# Refining a nanobody against an archaeal LAGLIDADG protein

The target is a homing endonuclease LAGLIDADG domain-containing protein from Archaea.

Target sequence: MEGTILKSLTEIRFGVKSELFANDIHRLLKTLGIISTLTFAPRIKQKSGQHRVHIYRKENFIKFKEIGFSIPFLEERFEQLMKKYKIAENSGGSPR

Starting nanobody, numbered sequentially: QVQLQESGGGLVQAGGSLRLSCAASGNLKNILLTGWYRQAPGKERELVAGILGNDITGYADSVKGRFTISRDNAKNTVYLQMNSLKPEDTAVYYCAVLKLNEELYGELDPYWGQGTQVTVSS

This is the structural model for those sequences.
């Protein structure tokens, strides 16, 4: 199992037991213009299940970078994601 | 293994102000969300204000423009400045932290404070 940024570098994903917190994260992301998807994964390792918040696509990764997620270990994976989608390029022009 | 200690609650007249504090200790790495929640009698616990990531803040519509969340990283303390208080703001206020558990599945683990009572009289 991969962490919050998957090994394939295709999504940013968070898991939480509480539907309350999953909904709150989803709503907070939406107010920042970040589109996320909620899913439920039942029966993970004797737990009753896990709510998951998924963030896909370059436009959402760009906005997620702006929240400045400050966990140093995840920052390396996030930098790799940004390089994959060329988000560190000049944002003043249209990408081709 | 996060411990949260709220303070600053109390009784205040409508129109008044209070400042809540949430001092955090323990393993403070990998925090995605720090938030203030409240629960009034007979109601569900609701997010009042939160800090996502480093400094992106969000507010419930009912408190927007009246409440301000802030953080002092040197003191590991999060504040909620509550202005123009109304009787409907009466609730127990809880500090919460969502911390990333990297060891298994990217699971966010919640930690709660004990709560502090805020009572706004008319």
């Amino acid at each position: 199992m991969e962490g919050t940024i998957l090994k394939s570098l295709t999504e940013i994903r968070f898991g939480v037991k509480s539907e309350l917190f999953a909904n709150d994260i989803h709503r907070l992301l939406k107010t920042l213009g970040i589109i996320s998807t909620l899913t439920f994964a039942p029966r993970i390792k004797q737990k009753s299940g896990q709510h998951r918040v998924h963030i896909y696509r370059k436009e959402n990764f760009i906005k997620f970078k702006e929240i400045g997620f400050s966990i140093p270990f995840l920052e390396e994976r996030f930098e790799q994601l940004m390089k994959k989608y060329k988000i560190a390029e000049n944002s003043g022009g249209s990408p081709r | 293994q996060v411990q949260l200690q709220e303070s600053g609650g109390g009784l205040v007249q409508a129109g008044g102000s209070l400042r809540l504090s949430c001092a955090a200790s323990g393993n403070l790495k990998n925090i995605l969300l720090t938030g203030w929640y409240r629960q009034a009698p007979g109601k569900e616990r609701e997010l009042v204000a939160g800090i996502l990531g480093n400094d992106i803040t969000g507010y419930a519509d009912s408190v927007k423009g009246r409440f301000t969340i802030s953080r002092d990283n040197a003191k590991n303390t999060v504040y909620l400045q509550m202005n123009s208080l109304k009787p409907e703001d009466t609730a127990v206020y809880y500090c919460a932290v969502l911390k990333l558990n990297e060891e298994l599945y990217g699971e966010l683990d919640p930690y709660w404070g004990q709560g502090t009572q805020v009572t706004v009289s008319s």

Every structure and effect described here is predicted, and none comes from a binding measurement.

## Asn54 to Ile, Ile56 to Gly, Glu103 to Gly

Computed binding goes up, and this design becomes the parent sequence. In CDR2, Asn54's backbone hydrogen bond to target Ile67 gives way to one from neighbouring Asp55, while the greasier Ile54 reaches target Phe69 as well as Gly68. Gly56 gives up most contact with target Leu32 and Ile67, perhaps letting the loop resettle. Position 103 in CDR3 stays uninvolved.

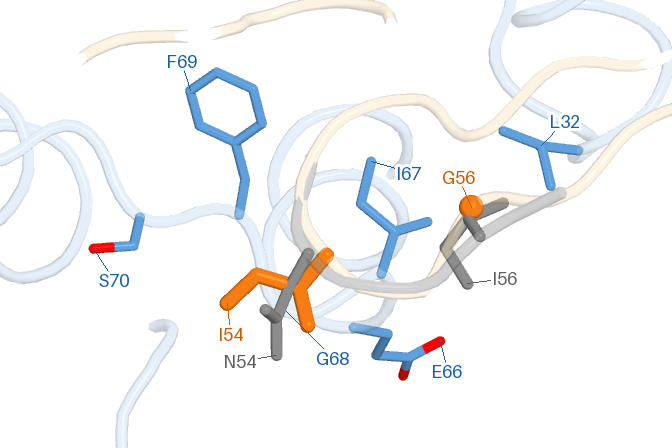
Asn54 to Ile and Ile56 to Gly near target Ile67 and Phe69, with old side chains gray, new ones orange and target residues blue. The close-ups each come from a single predicted structure, whose polar contacts are dashed; the description keeps to bonds found in a majority of the models.

## Leu33 to Asp, Ile54 to Leu, Leu108 to Gln

These replacements send computed binding sharply down, with no reliable complex to inspect. In the parent sequence, CDR1's Leu33 meets target Leu28, and CDR3's Leu108 meets target Phe14 and Val16. Polar side chains probably suit these oily surfaces poorly.

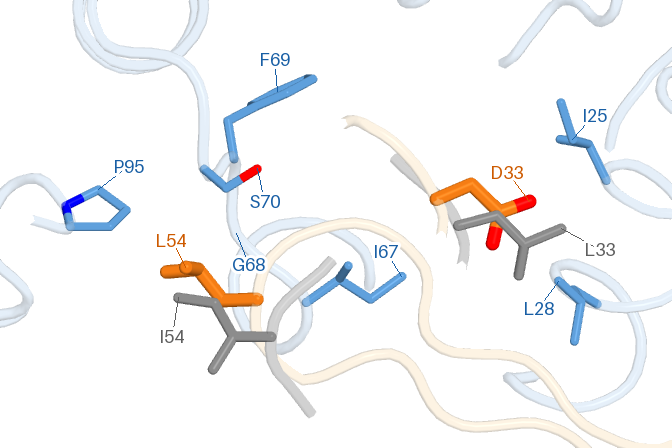
Ile54 to Leu and Leu33 to Asp, with target Leu28 and Phe69.

## Ile31 to Thr, Leu32 to Ile, Leu98 to Glu

Computed binding goes down. CDR1 gains contacts: Thr31 makes a backbone hydrogen bond to target Ser70, and Ile32 adds target Phe69 and Ile71. In CDR3, however, Glu98 keeps target Phe21 but loses Ile25. Placing a charge against this hydrophobic patch may outweigh the gains.

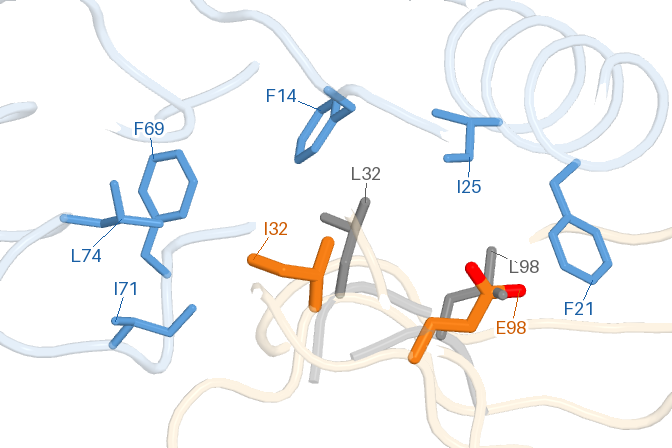
Leu32 to Ile and Leu98 to Glu, with target Phe14, Phe21 and Ile25.

## Leu52 to Lys, Asn101 to Leu, Gly106 to Asp

Here computed binding falls steeply, and the nanobody's placement is uncertain. CDR2's Leu52 lies among target Leu29, Leu32 and Ile67, where burying a charged lysine would likely be costly. The CDR3 replacements may also contribute.

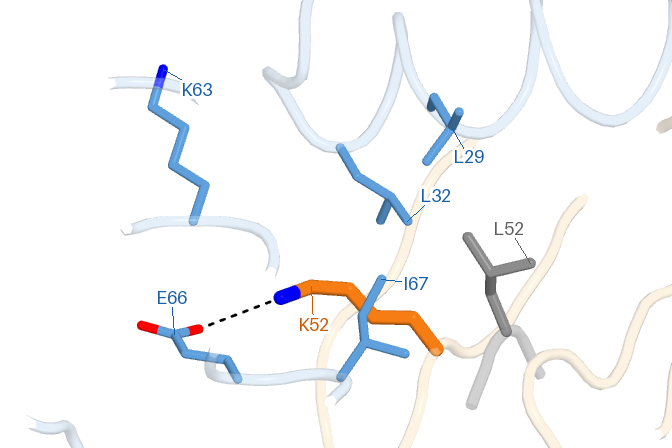
Leu52 to Lys beside target Leu29, Leu32 and Ile67.

## Leu52 to Tyr, Ile54 to Val, Leu98 to His

The result is a large drop in computed binding. Both leucines cover hydrophobic target surfaces and both give way to rings bearing polar groups. That is a plausible mismatch, though there is no dependable structure to confirm it.

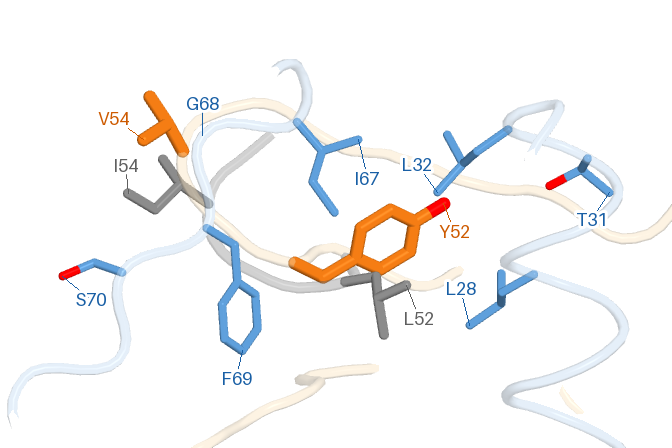
Leu52 to Tyr and Ile54 to Val, overlaid on the parent's pose, near target Leu28 and Ile67.

## Leu52 to Phe, Gly56 to Ile, Leu104 to Ser

Computed binding goes down with this combination. Phe52 keeps leucine's partners, and Ser104 in CDR3 has no lasting contact. Ile56 again rests against target Leu32 and Ile67, while Asp55 loses its backbone bond to target Ile67. Bulk at position 56 may disturb that bond.

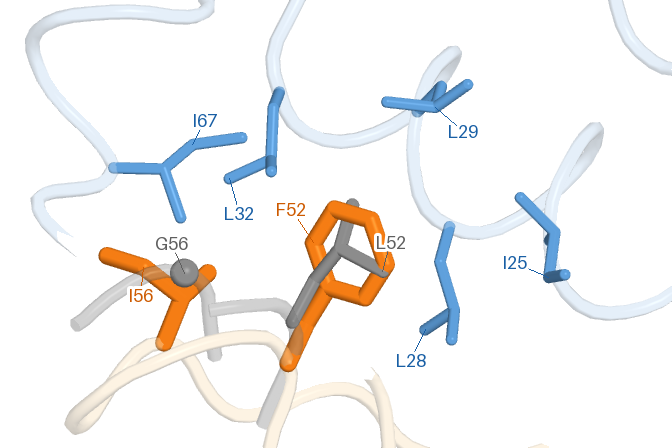
Leu52 to Phe and Gly56 to Ile, with target Leu29, Leu32 and Ile67.

## Leu98 to Thr, Leu100 to His, Glu107 to Asp

With these CDR3 replacements, computed binding goes far down. Thr98 loses target Ile25 and only grazes Phe21, His100 trades target Phe14 for Ile71, and Asp107 loses target Lys17. The shorter side chains at 98 and 107 seem unable to reach their partners well.

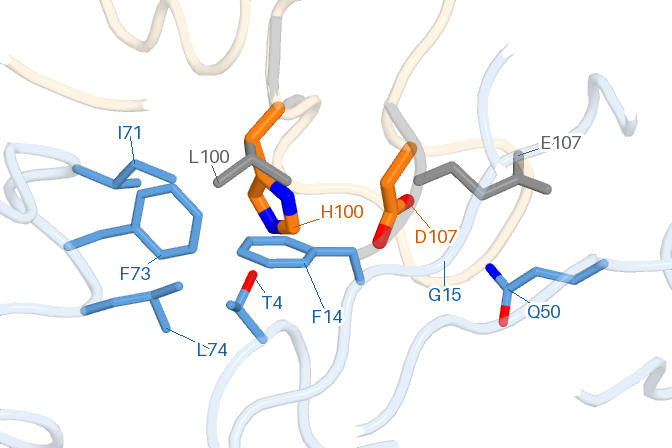
Glu107 to Asp and Leu100 to His, with target Phe14, Gln50 and Ile71.

## Leu32 to Asn, Gly58 to Ala, Glu107 to Tyr

Computed binding declines. Asn32 lets go of target Phe14 and Tyr107 of target Lys17, although Ala58 in CDR2 gains firmer contact with target Leu28. The whole nanobody shifts, and CDR2 loses contacts along target residues 67 to 69, so the cause is hard to locate.

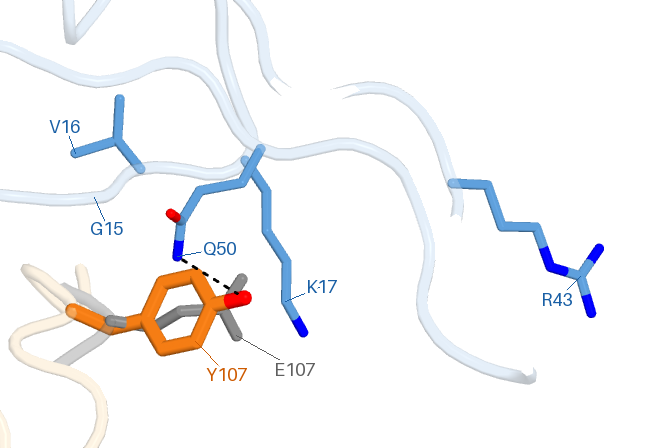
Glu107 to Tyr near target Lys17 and Gln50.

## Leu52 to Phe, Tyr105 to Gln

Computed binding rises, and both replacements enter the parent sequence. Phe52 keeps target Leu29 and exchanges target Leu32 and Ile67 for Phe14, Leu28 and Phe64. The ring may settle better with glycine at 56 than it did with isoleucine.

In CDR3, position 105 trades a backbone hydrogen bond to target Gln50 for contact with target Met1, and Glu107 gains a salt bridge to target Lys17. Either loop could account for the improvement.

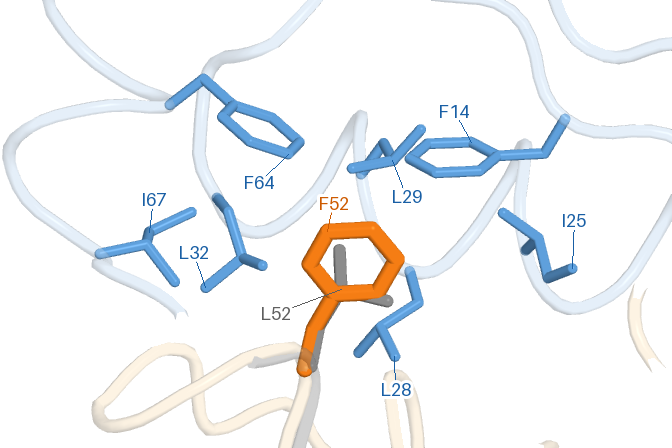
Leu52 to Phe among target Phe14, Leu28, Leu29 and Phe64.

## Phe52 to Tyr, Ile54 to Thr, Gly106 to Tyr

This design takes computed binding sharply down and gives no trustworthy arrangement. Tyr52 and Thr54 would bring hydroxyls to largely nonpolar contacts. A large ring at 106 could also disrupt the backbone bond that glycine makes with target Gly15.

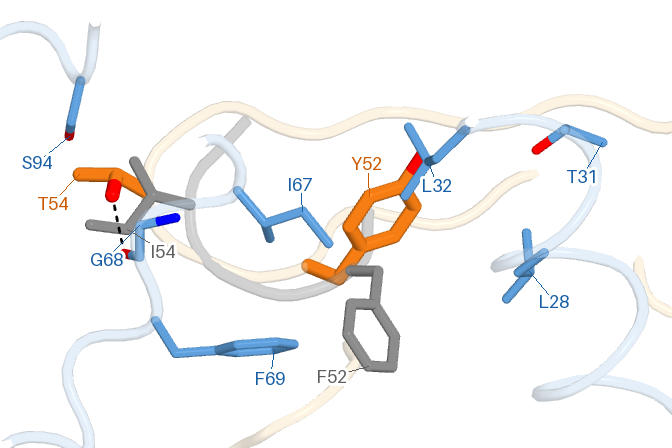
Phe52 to Tyr and Ile54 to Thr, with target Leu28, Gly68 and Phe69.

## Phe52 to Leu, Leu104 to Val, Gln105 to Pro

Computed binding goes down. Leu52 returns to its earlier partners, giving up target Phe14, Leu28 and Phe64, while Pro105 loses target Met1. This fits a preference for phenylalanine at 52, without isolating it.

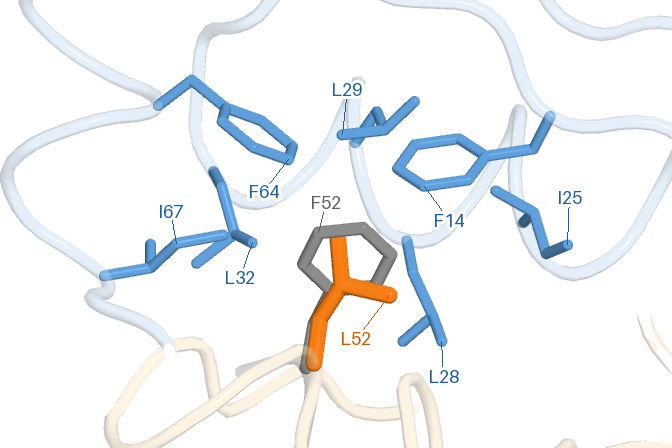
Phe52 to Leu, with target Leu29, Phe64 and Ile67.

## Thr57 to Ile, Gly58 to Tyr, Leu104 to Ser

Computed binding goes up, making this the new parent sequence. Where Gly58 merely brushes target Leu28 and Thr31, tyrosine lies against both, probably filling spare room beside the helix. Phe52 also picks up target Leu32. Ile57 remains marginal and Ser104 has no stable partner, so Tyr58 is the likeliest contributor, though it is not tested alone.

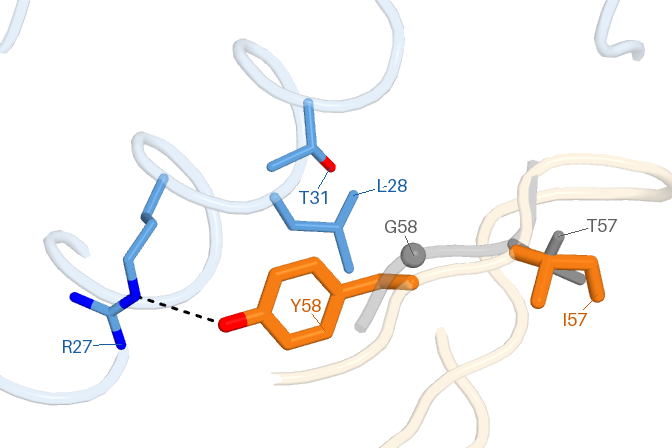
Gly58 to Tyr and Thr57 to Ile beside target Arg27, Leu28 and Thr31.

## Phe52 to Met, Gly53 to Gln, Asn101 to Phe

A steep fall in computed binding follows. Met52 lacks the ring's contacts with target Leu29 and Phe64, and Gln53 and Phe101 make only glancing ones. The nanobody shifts and Ile54 loses its backbone bond to target Gly68, possibly because CDR2 cannot accommodate a side chain at 53.

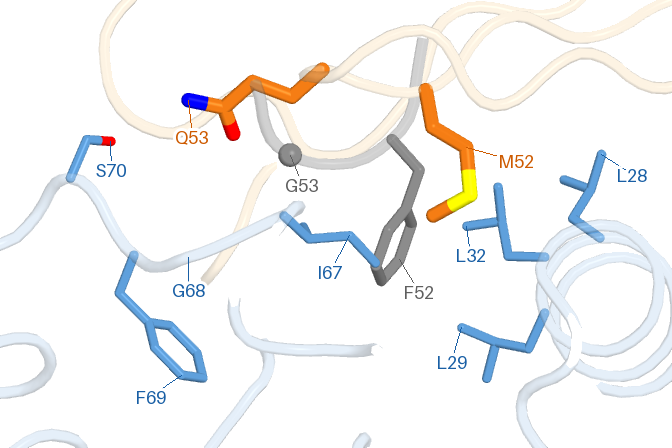
Phe52 to Met and Gly53 to Gln near target Leu28, Ile67 and Gly68.

## Ile54 to Arg, Tyr58 to Phe

Computed binding holds about level, and the parent sequence is kept. Arg54 gains a salt bridge to target Glu75 and a backbone bond to target Ile67 but leaves target Phe69 and Arg96, so gains and losses may cancel. Phe58 retains tyrosine's contacts, suggesting the ring matters more than the hydroxyl.

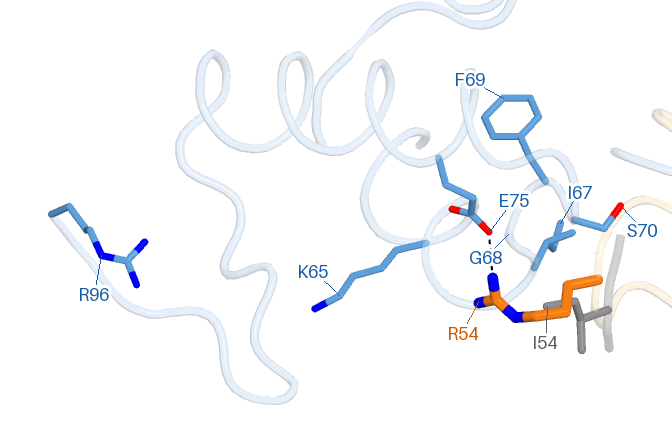
Ile54 to Arg, with target Gly68, Ser70 and Glu75.

## Ile57 to Pro, Gly103 to Phe, Leu108 to Gly

Computed binding drops heavily. Gly108 keeps the backbone bond to target Gly15 but has no side chain to cover target Phe14, and Gly106 loses its own bond to target Gly15. Pro57 and Phe103 make no consistent contact, though they could alter loop shape.

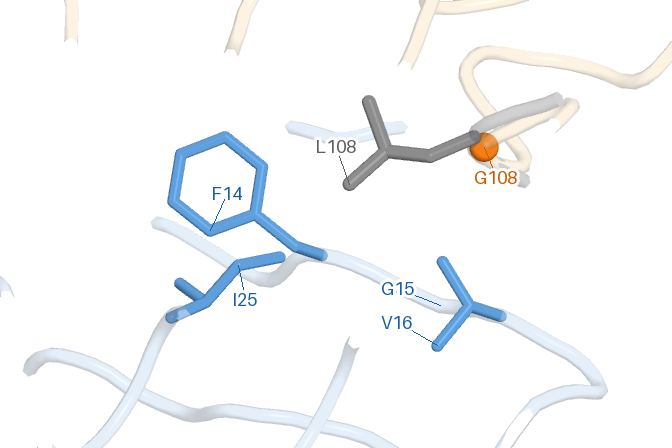
Leu108 to Gly beside target Phe14, Gly15 and Val16.

## Ile54 to Leu, Gly56 to Ser, Leu108 to Ile

Together these bring computed binding down. Ile108 preserves leucine's contacts and adds target Val16, but Leu54 loses target Phe69 and Arg96. As Ser56 settles against target Leu32, Asp55's bond to target Ile67 disappears, again suggesting that position 56 is best left without a side chain.

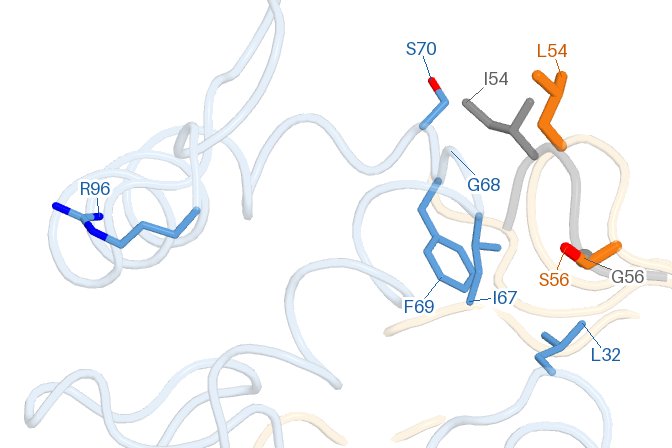
Ile54 to Leu and Gly56 to Ser, with target Leu32, Ile67 and Phe69.

## Gly53 to Ala, Asp55 to Glu, Leu98 to Pro

Computed binding goes far down, and the complex is too uncertain to interpret. Proline would probably remove Leu98's cover of target Phe21 and Ile25 and constrain CDR3, while the other replacements might distort CDR2.

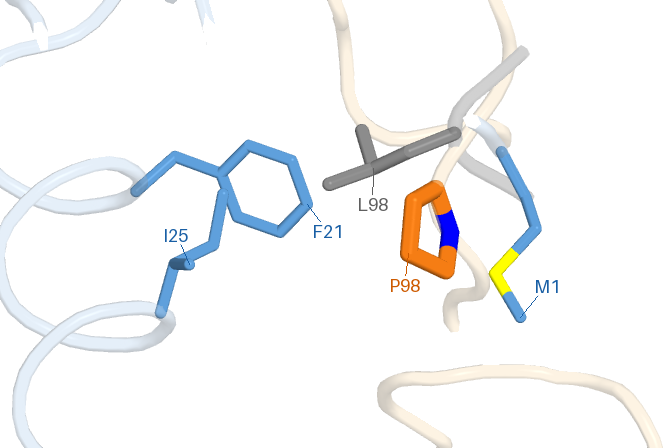
Leu98 to Pro near target Phe21 and Ile25.

## Asn30 to Phe, Phe52 to Tyr, Leu108 to Gln

This design shows a large loss of computed binding, with no reliable placement. Tyr52 and Gln108 again introduce polar groups at hydrophobic sites. The effect of replacing CDR1's Asn30, which touches target Ile71 and Phe73, cannot be separated from theirs.

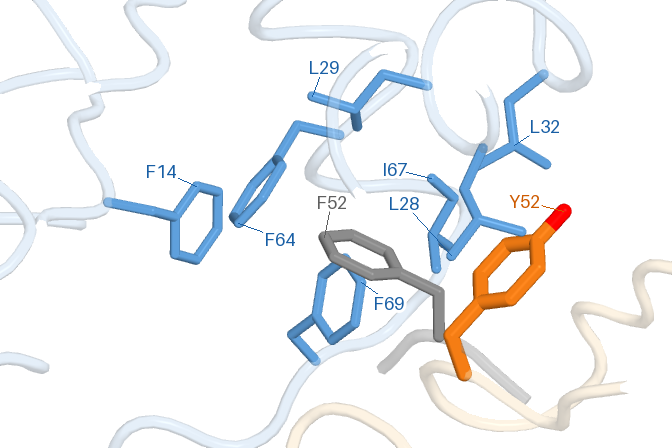
Phe52 to Tyr among target Leu28, Leu29, Leu32 and Phe64.

## What this target wants from a binder

The best design combines Leu52 to Phe, Asn54 to Ile, Ile56 to Gly, Thr57 to Ile, Gly58 to Tyr, Glu103 to Gly, Leu104 to Ser and Tyr105 to Gln. Its computed binding is far above the starting nanobody's, and its interface is confidently predicted.

Final sequence: QVQLQESGGGLVQAGGSLRLSCAASGNLKNILLTGWYRQAPGKERELVAGIFGIDGIYYADSVKGRFTISRDNAKNTVYLQMNSLKPEDTAVYYCAVLKLNEGSQGELDPYWGQGTQVTVSS

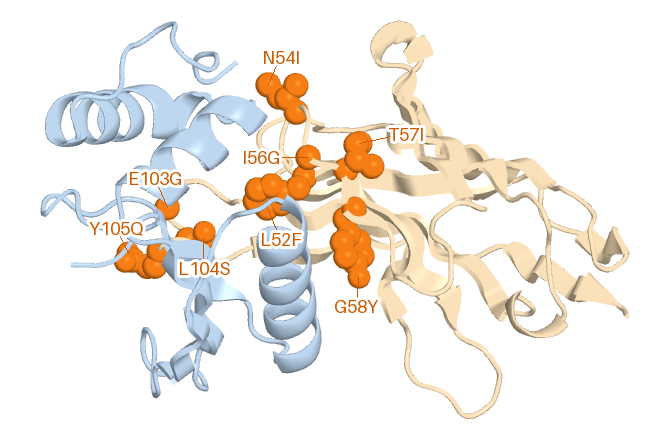
The final complex, with the target pale blue, the binder pale orange and side chains that differ from the start as orange spheres.

The predictions favor hydrophobic cover for the target's helices. In CDR2, that means Phe52 against target Leu28, Leu29, Leu32 and Phe64, and an aromatic ring at 58 against target Leu28 and Thr31. CDR3's Leu98 and Pro110 surround target Phe21 along with framework Trp112 and Tyr37, which also hydrogen-bonds to target Asp24. Binder Leu32 and Leu108 cover target Phe14, and binder Leu100 lies against target Ile71, Phe73 and Leu74.

They also favor preserving backbone bonds, from binder positions 54 and 55 to target Gly68 and Ile67, and from 106 and 108 to target Gly15. Glycines at binder positions 53, 56 and 106 appear to help. Position 54 takes isoleucine or, alongside Phe58, arginine, while Glu107 supplies the reach and charge for target Lys17.

Because replacements come in groups, these preferences remain inferences. The predictions argue against charged or hydroxyl-bearing side chains at binder position 52, against replacing those glycines, and against polar or shortened side chains at 98 and 108.